# Antibody Fv variants against a bacterial plasmid stabilization protein

The target is a bacterial plasmid stabilization protein: MRIRYTREAIQDLQRLRAFIAQHDPQAAARAATDLVRRIEALAAHPRLGRPVEQAPAPDVLRDLITPHHVIRYLLHDDTLHILRLWHQRENLPGGI

The starting Fv, numbered sequentially along its heavy (H:) and light (L:) chains, is: VH: QITLKESGPTLVKPTQTLTLTCTVSGFSLTSFDVHWIRQPPGKALEWLGVIIWEGYEFYNAAFMSRLTITKDNSKNQVVLTMNNMDPVDTATYYCARPAVGGHYFAYWGQGTLVTVSS VL: DIQMTQSPSSLSASVGDRVTITCKASQDIRKYLAWYQQKPGKAPKLLIYDASTRQTGVPDRFSGSGYGTDFTFTISSLQPEDIATYFCQQYRSISRTFGQGTKLEIK

Structure prediction before any mutation:
């Protein structure tokens, strides 16, 4: 599957990196590498995330839960759209 | 009470751009998707597209080159813009919302007839 | 895209008759099918969702069945107020598609 990031997802990733890097730049690098690896795994296994209620169609909007982060993505045609990323202790408007 | 209402011009000329507004009440656009569907006189319903609650749009491939759906969550408005109108685009245009926990259209606007003629 | 083929295109029946309308999907849509009623000049009204579940307030004479690709809509005893166009709609995919409709008339 193709992977596409939204503008908001890119901004989320930058925000998450910056937050961690304030105190531990190596932890920020490891977290970014882990997120990219997990996103690549989604392309091979698009149903790894759990379904989100209020999806535009059955089973297409999903959350991949990692130890520290949530990756919200949407399946449409042959494309996996990365919509949002946040830390598990955050609340995003309209997200959770 | 959940309502949707379409508003905009009822007559446009060929090549002009159509702009329709769906004004919603009784629910938040940050929590529900809104779809646009049209029906040419005496013909089947055609799904045009959706703007999902997170703000992303998906379109019917037949219309995607001419079609834009946007929203303003604070104004409770979803806007359909369709460029380069043609007489074959004469139809009743509806906005619709899915049921809670579902994907079928439980709520429809009354529709607005748009006539495209010179 | 998932094509929905509905039959018949039109139907005449008498009050009290059993009416059956079918809808066929071009690929597996599981249970994700709805049936709507549309009267002239009005917006569609949801009758059945998830192939067989009646919407609140819909009379018992309306029913639906099927799973996968083949679906049936039934009016067990036709009433005068049931004159309308009926159509199916799949919502398995983001891109919704509708059946062509069945225009129902009273003899």
């Amino acid at each position: 599957m193709r992977i596409r990031y939204t503008r908001e997802a890119i901004q989320d990733l930058q925000r998450l990196r910056a937050f961690i890097a304030q105190h531990d730049p190596q932890a920020a690098a490891r977290a970014a590498t882990d997120l990219v690896r997990r996103i690549e795994a989604l392309a091979a296994h698009p149903r790894l995330g759990r379904p989100v209620e209020q999806a535009p169609a059955p089973d297409v909007l999903r959350d991949l839960i990692t130890p520290h982060h949530v990756i919200r993505y949407l399946l449409h045609d042959d494309t996996l759209h990365i919509l949002r990323l946040w830390h598990q202790r955050e609340n995003l408007p309209g997200g959770i | 009470q959940i309502t949707l209402k379409e508003s905009g011009p009822t007559l446009v000329k060929p090549t002009q751009t159509l702009t329709l507004t769906c004004t919603v009440s009784g629910f938040s656009l940050t929590s529900f998707d809104v779809h646009w569907i049209r029906q040419p006189p005496g013909k089947a319903l055609e799904w045009l597209g959706v703007i999902i609650w997170e703000g992303y749009e998906f379109y019917n491939a037949a219309f995607m080159s001419r079609l834009t759906i946007t929203k303003d969550n604070s104004k409770n408005q979803v806007v359909l813009t369709m460029n380069n109108m043609d007489p074959v685009d004469t139809a009743t245009y509806y906005c619709a919302r899915p049921a809670v926990g579902g994907h079928y259209f439980a709520y429809w606007g009354q529709g607005t007839l748009v006539t495209v003629s010179s | 895209d998932i094509q929905m083929t509905q039959s018949p295109s039109s139907l005449s029946a008498s009050v009290g008759d059993r009416v059956t309308i079918t809808c066929k999907a071009s690929q597996d849509i599981r249970k994700y099918l709805a049936w709507y009623q549309q009267k002239p000049g009005k917006a569609p009204k949801l009758l059945i969702y998830d192939a067989s579940t009646r919407q609140t307030g819909v009379p018992d004479r309306f029913s639906g069945s099927g799973y996968g690709t083949d679906f049936t809509f039934t009016i067990s005893s036709l009433q005068p107020e049931d004159i309308a166009t009926y159509f199916c709609q799949q919502y398995r995919s983001i891109s919704r598609t509708f059946g062509q409709g069945t225009k129902l008339e009273i003899k």

All structures and binding outcomes here are computed predictions, not measurements.

## L:arginine 92 to tryptophan

The starting Fv is the first template, meaning the best design so far. Its L:Arg92, in CDR-L3, hydrogen-bonds to the Pro58 backbone and lies near the like-charged Arg47 (residues without a prefix belong to the target). The tryptophan mutant is predicted to lose much of its affinity. It has no reliable pose, which suggests that relieving charge repulsion does not make up for the lost bond or the added bulk.

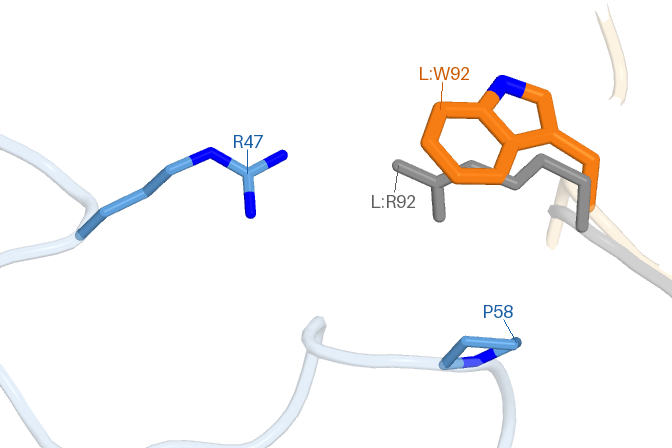
L:arginine 92 to tryptophan, overlaid on the template's pose, with the old side chain gray, the new one orange and target residues Arg47 and Pro58 blue. Dashes in these pictures mark polar contacts in a single prediction; the discussion ignores those that don't recur across predictions.

## H:histidine 103 to arginine

H:His103, in CDR-H3, hydrogen-bonds to the Ala55 backbone and rests against Ala55, Ala57 and Pro58. According to the prediction, the arginine mutant binds worse than the template. Its placement is uncertain, but a compact ring probably suits this uncharged stretch better than a long cation.

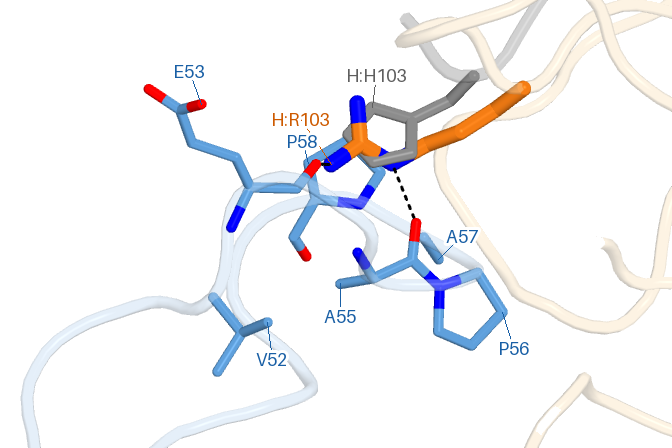
H:histidine 103 to arginine, with Ala55, Pro56, Ala57 and Pro58.

## H:tryptophan 53 to asparagine

H:Trp53, in CDR-H2, hydrogen-bonds to the Gln54 backbone. Relative to the template, asparagine makes the Fv a poorer predicted binder. No dependable pose emerges. Asparagine can also donate a hydrogen bond, but may lack the necessary reach and surface.

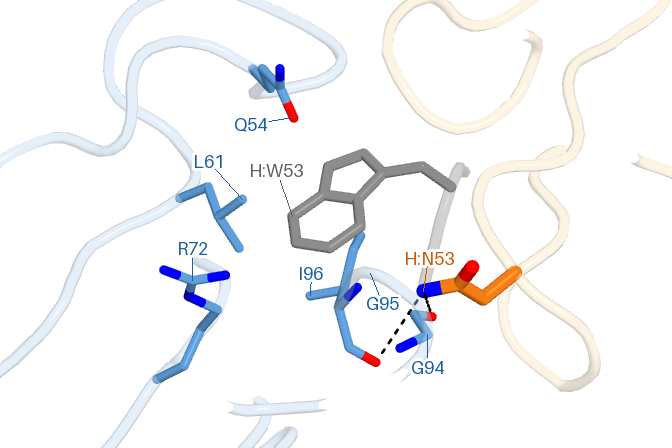
H:tryptophan 53 to asparagine, with Gln54, Leu61, Gly94 and Ile96.

## H:glutamate 54 to histidine

H:Glu54, in CDR-H2, forms a salt bridge with Arg72. Set against the template, the histidine mutant roughly matches it in computed binding and is not kept. H:His54 and H:Trp53 both gain contact with Ile96, while H:His103 loses its packing against Ala55. Either the new contacts offset the losses or the salt bridge contributes little.

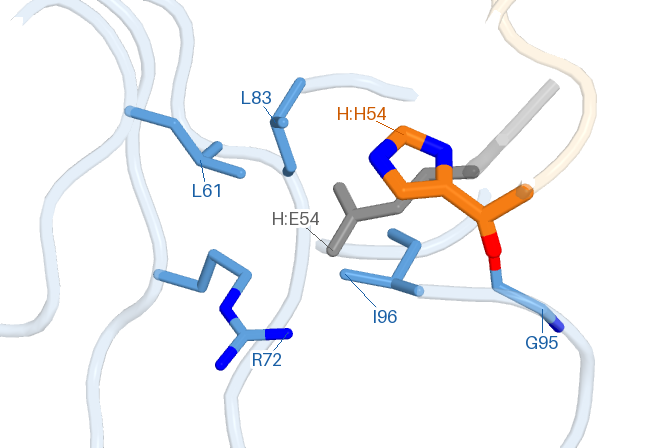
H:glutamate 54 to histidine, with Leu61, Arg72, Leu83 and Ile96.

## L:arginine 96 to leucine

L:Arg96, in CDR-L3, hydrogen-bonds to the Pro56 backbone. The leucine mutant is expected to suffer a large loss of affinity. It cannot be placed with confidence, plausibly because a leucine side chain has no donor to offer the backbone carbonyl.

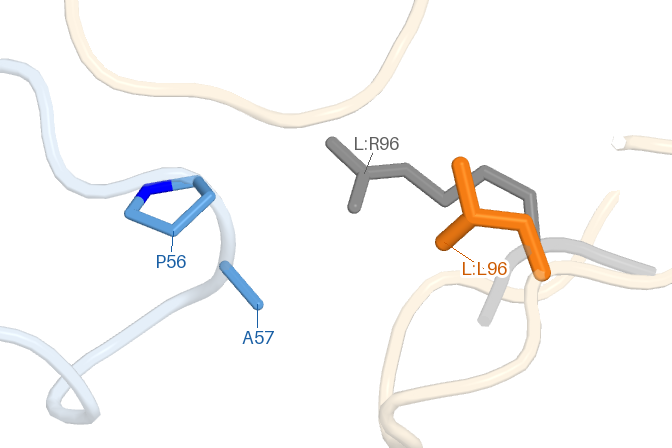
L:arginine 96 to leucine, overlaid on the template's pose, with Pro56 and Ala57.

## L:tyrosine 32 to isoleucine

L:Tyr32, in CDR-L1, lies against Pro58. The prediction has the isoleucine mutant binding worse than the template. Its contacts are unresolved. Aromatic faces stack well on proline rings, and a branched aliphatic side chain probably cannot reproduce that fit.

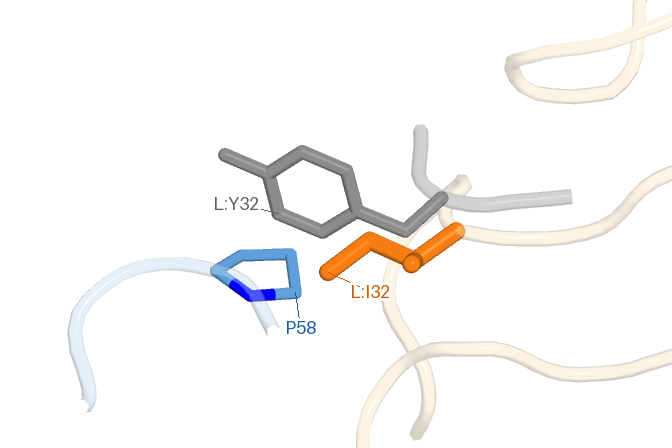
L:tyrosine 32 to isoleucine, with Pro58.

## H:phenylalanine 58 to leucine

H:Phe58, in CDR-H2, contacts the strand residues Leu74, His76 and His81. Leucine makes the Fv a better predicted binder, and this mutant becomes the template. H:Leu58 keeps Leu74 and His76 but releases His81. Nearby, H:Tyr56 gains contact with Leu74 and trades its hydrogen bond to Glu8 for one to His81. The smaller side chain may let its neighbour settle more closely against the strands.

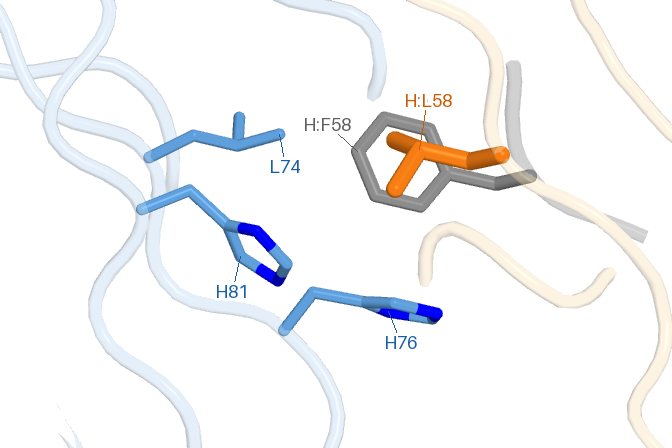
H:phenylalanine 58 to leucine, with Leu74, His76 and His81.

## H:tryptophan 53 to histidine

In the new template, H:Trp53 bonds to the Gln54 backbone and touches Gln54, Leu61 and Ile96. The histidine mutant underperforms the template in modelled binding. H:His53 retains only the packing against Gln54. In the light chain, L:Ile94 exchanges Pro56 and Leu74 for Ala57, and L:Arg92 is no longer near Arg47. Together with the asparagine result, this suggests that the position needs the large indole surface.

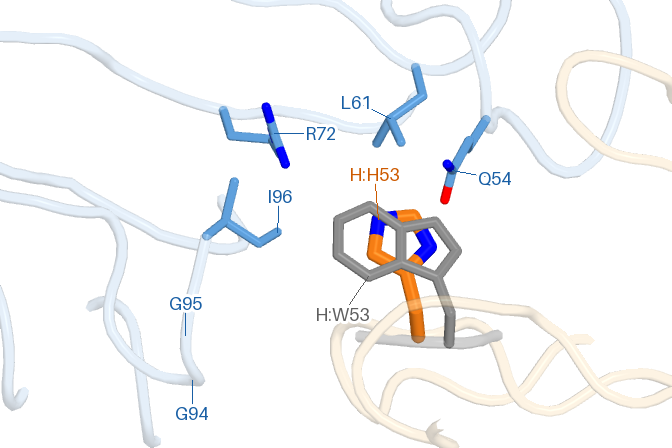
H:tryptophan 53 to histidine, with Gln54, Leu61, Gly94 and Ile96.

## H:glutamate 54 to methionine

In this template, H:Glu54 has no salt bridge and only grazes Leu83 and Arg84. The methionine mutant is predicted to gain affinity and becomes the template. H:Met54 lies against Leu61, Arg72 and Leu83. A flexible nonpolar chain probably fits between the leucines and the arginine's aliphatic stem better than glutamate or the rigid, more polar histidine.

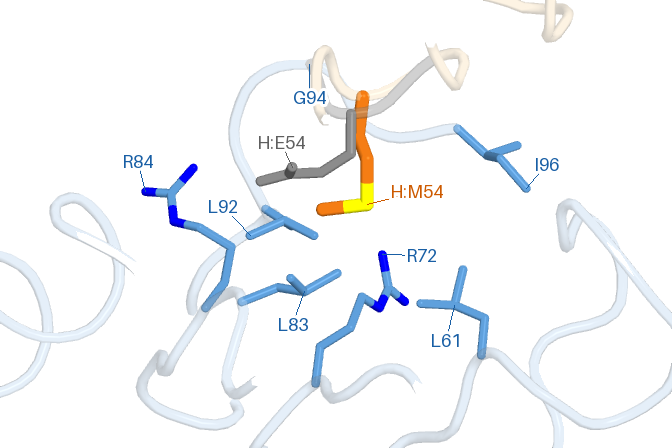
H:glutamate 54 to methionine, with Leu61, Arg72, Leu83 and Arg84.

## H:phenylalanine 32 to tryptophan

H:Phe32, in CDR-H1, makes marginal contact with Gln54. According to the prediction, the tryptophan mutant binds far worse than the template. H:Trp32 finds no consistent partner on the target, and the Fv changes position. The larger ring may disturb the conformation of the binder's own loops.

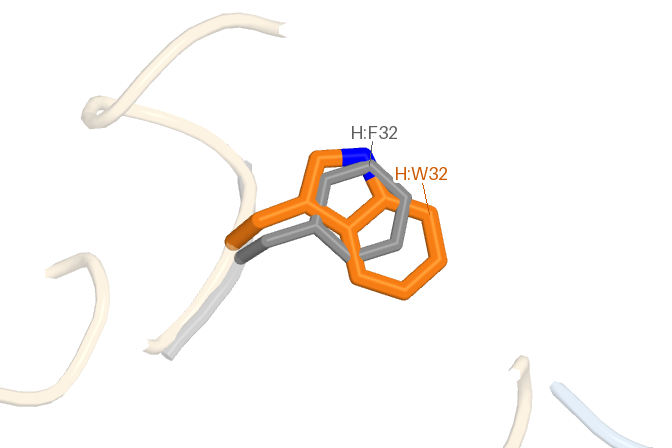
H:phenylalanine 32 to tryptophan, with the template overlaid on the mutant's pose and no target residue near enough to draw.

## L:tyrosine 91 to glycine

L:Tyr91, in CDR-L3, only brushes Ala57 and Pro58. Relative to the template, glycine makes the Fv a far poorer predicted binder. No reliable pose is found, and such light contacts do not explain the loss. The ring may support neighbouring residues, whereas glycine would leave a cavity and loosen the loop.

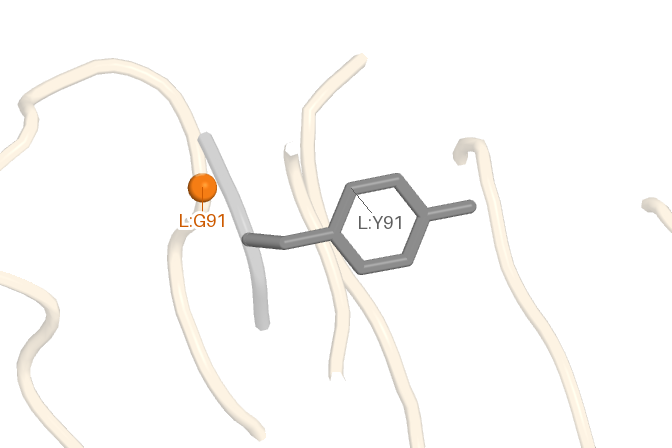
L:tyrosine 91 to glycine, with no target residue near enough to draw.

## H:isoleucine 52 to phenylalanine

H:Ile52, in CDR-H2, sits against Pro56. The phenylalanine mutant falls far short of the template in computed binding. Its pose is undetermined. Both residues are hydrophobic, so size or shape is the likely problem, with too little room beside Pro56 for a rigid ring.

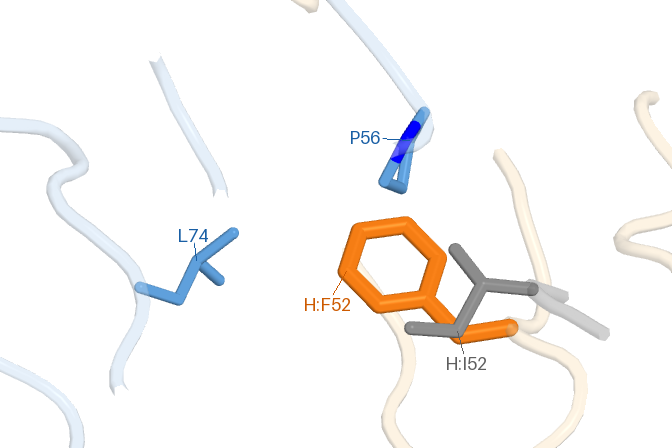
H:isoleucine 52 to phenylalanine, with Pro56 and Leu74.

## L:isoleucine 94 to lysine

L:Ile94, in CDR-L3, nestles among Pro56, Val60, Leu74 and His76. The lysine mutant is expected to lose a great deal of affinity. The model gives no trustworthy placement, probably because burying a charge in this mostly nonpolar patch is costly.

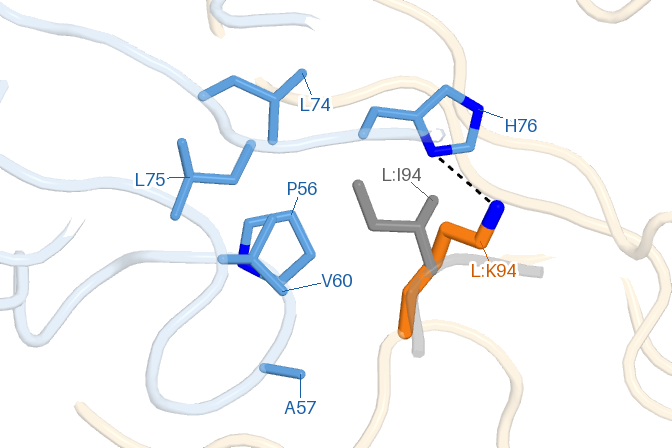
L:isoleucine 94 to lysine, with Pro56, Val60, Leu74 and His76.

## L:serine 95 to leucine

L:Ser95, in CDR-L3, scarcely reaches His76. The prediction has the leucine mutant binding far worse than the template. It lacks a settled pose, and the original contact offers little explanation. Leucine may crowd the interface or distort the loop that presents L:Ile94 and L:Arg96.

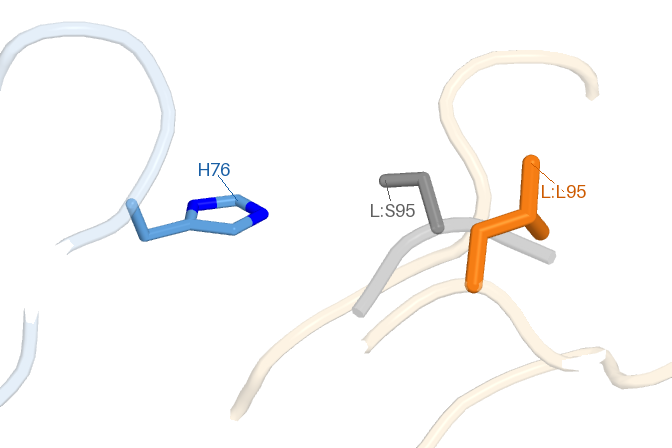
L:serine 95 to leucine, with His76.

## H:aspartate 33 to asparagine

H:Asp33, in CDR-H1, lightly contacts Ala55 and Pro56. Asparagine makes the Fv a better predicted binder, and the swap is carried into the template. H:Asn33 hydrogen-bonds to the Gln54 backbone, while H:Trp53 gives up its own bond there and gains packing against Val52 and Leu61. H:Leu58 reaches Pro56, and H:Tyr56 loses its bond to His81. An amide can donate to a backbone carbonyl where a carboxylate cannot, which probably underlies the gain.

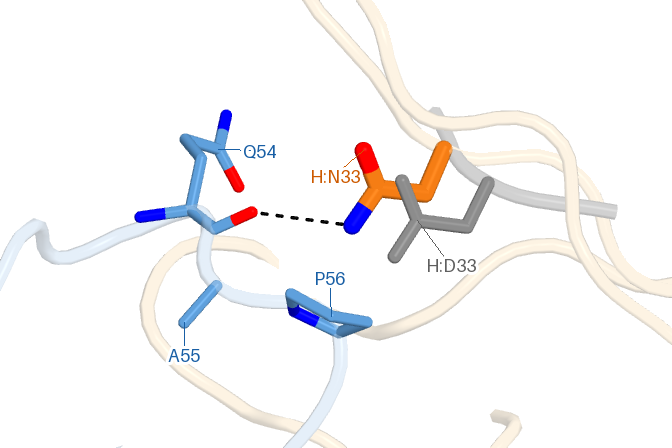
H:aspartate 33 to asparagine, with Gln54, Ala55 and Pro56.

## H:tyrosine 56 to serine

H:Tyr56, in CDR-H2, covers Thr6, Leu74 and Leu83. The serine mutant trails the template by a wide margin in modelled binding. No convincing pose results. Serine keeps a hydroxyl but loses the ring, so coverage of this largely nonpolar surface appears to be what matters.

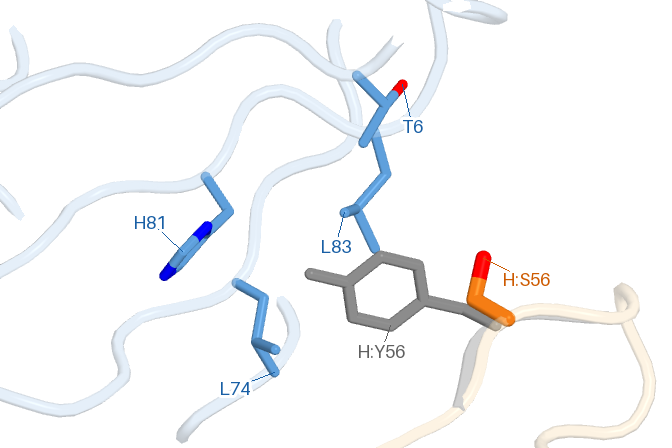
H:tyrosine 56 to serine, overlaid on the template's pose, with Thr6, Leu74, His81 and Leu83.

## H:serine 31 to lysine

H:Ser31, in CDR-H1, hydrogen-bonds to Gln54 through its own backbone. The lysine mutant is predicted to keep about the same affinity, and the template is unchanged. H:Lys31 makes the same bond, which presumably depends little on the side chain.

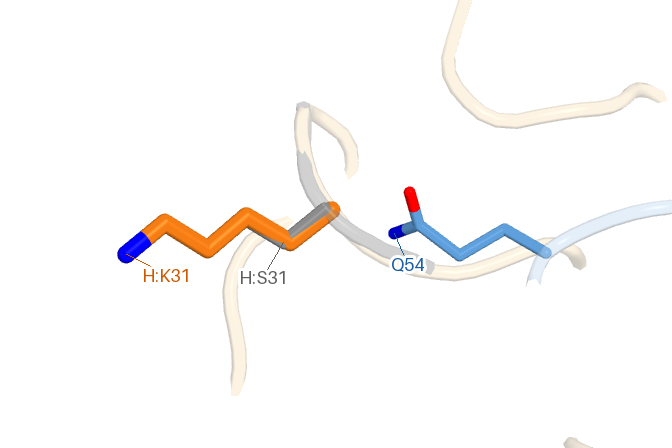
H:serine 31 to lysine, with Gln54.

## L:arginine 96 to leucine in the updated template

L:Arg96 still bonds to the Pro56 backbone. According to the prediction, the leucine mutant again binds far worse than the template. It again has no reliable pose, suggesting that the heavy-chain gains cannot substitute for this arginine.

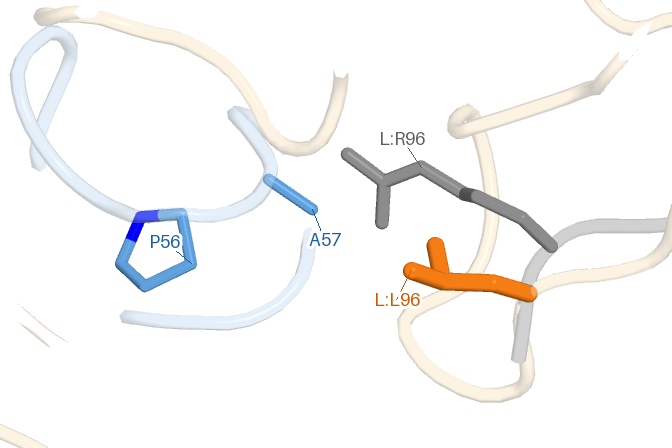
L:arginine 96 to leucine, with Pro56 and Ala57.

## Final design and target preferences

The best design combines H:phenylalanine 58 to leucine, H:glutamate 54 to methionine and H:aspartate 33 to asparagine. It is predicted to bind far better than the starting Fv, and its interface is modelled with confidence.

Its sequence is: VH: QITLKESGPTLVKPTQTLTLTCTVSGFSLTSFNVHWIRQPPGKALEWLGVIIWMGYELYNAAFMSRLTITKDNSKNQVVLTMNNMDPVDTATYYCARPAVGGHYFAYWGQGTLVTVSS VL: DIQMTQSPSSLSASVGDRVTITCKASQDIRKYLAWYQQKPGKAPKLLIYDASTRQTGVPDRFSGSGYGTDFTFTISSLQPEDIATYFCQQYRSISRTFGQGTKLEIK

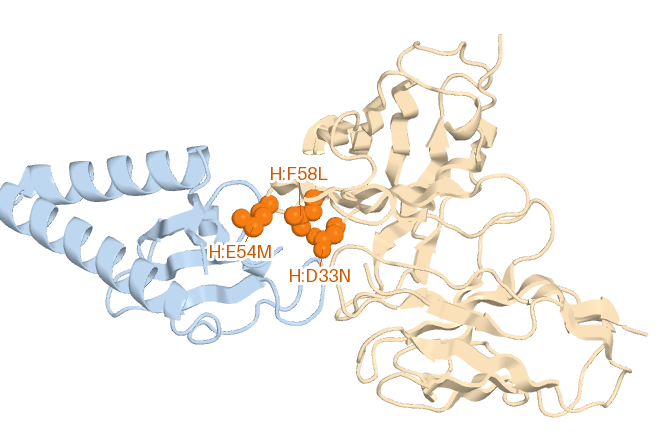
The final complex, with the target pale blue, the binder pale orange and the side chains that differ from the start as orange spheres.

The predictions favor a binder that grips the target loop from Gln54 to Pro58 by its backbone, using hydrogen-bonding side chains at H:Asn33, H:His103 and L:Arg96. The loop's prolines are best met by an aliphatic side chain at H:Ile52 and an aromatic one at L:Tyr32. L:Arg30 adds a salt bridge to Asp59, although no swap tests its value.

On the adjoining surface, the predictions favor nonpolar side chains of the appropriate size: large rings at H:Trp53 and H:Tyr56, a flexible chain at H:Met54, and medium aliphatic groups at H:Leu58 and L:Ile94.

They disfavor shrinking those rings, placing a charge at L:Ile94, replacing L:Arg92 or L:Arg96 with hydrophobic residues, and adding bulk at H:Ile52. Light contact does not make a position free to change. H:Ser31 tolerates lysine, but enlarging H:Phe32 or L:Ser95, or removing the ring of L:Tyr91, carries a large predicted cost.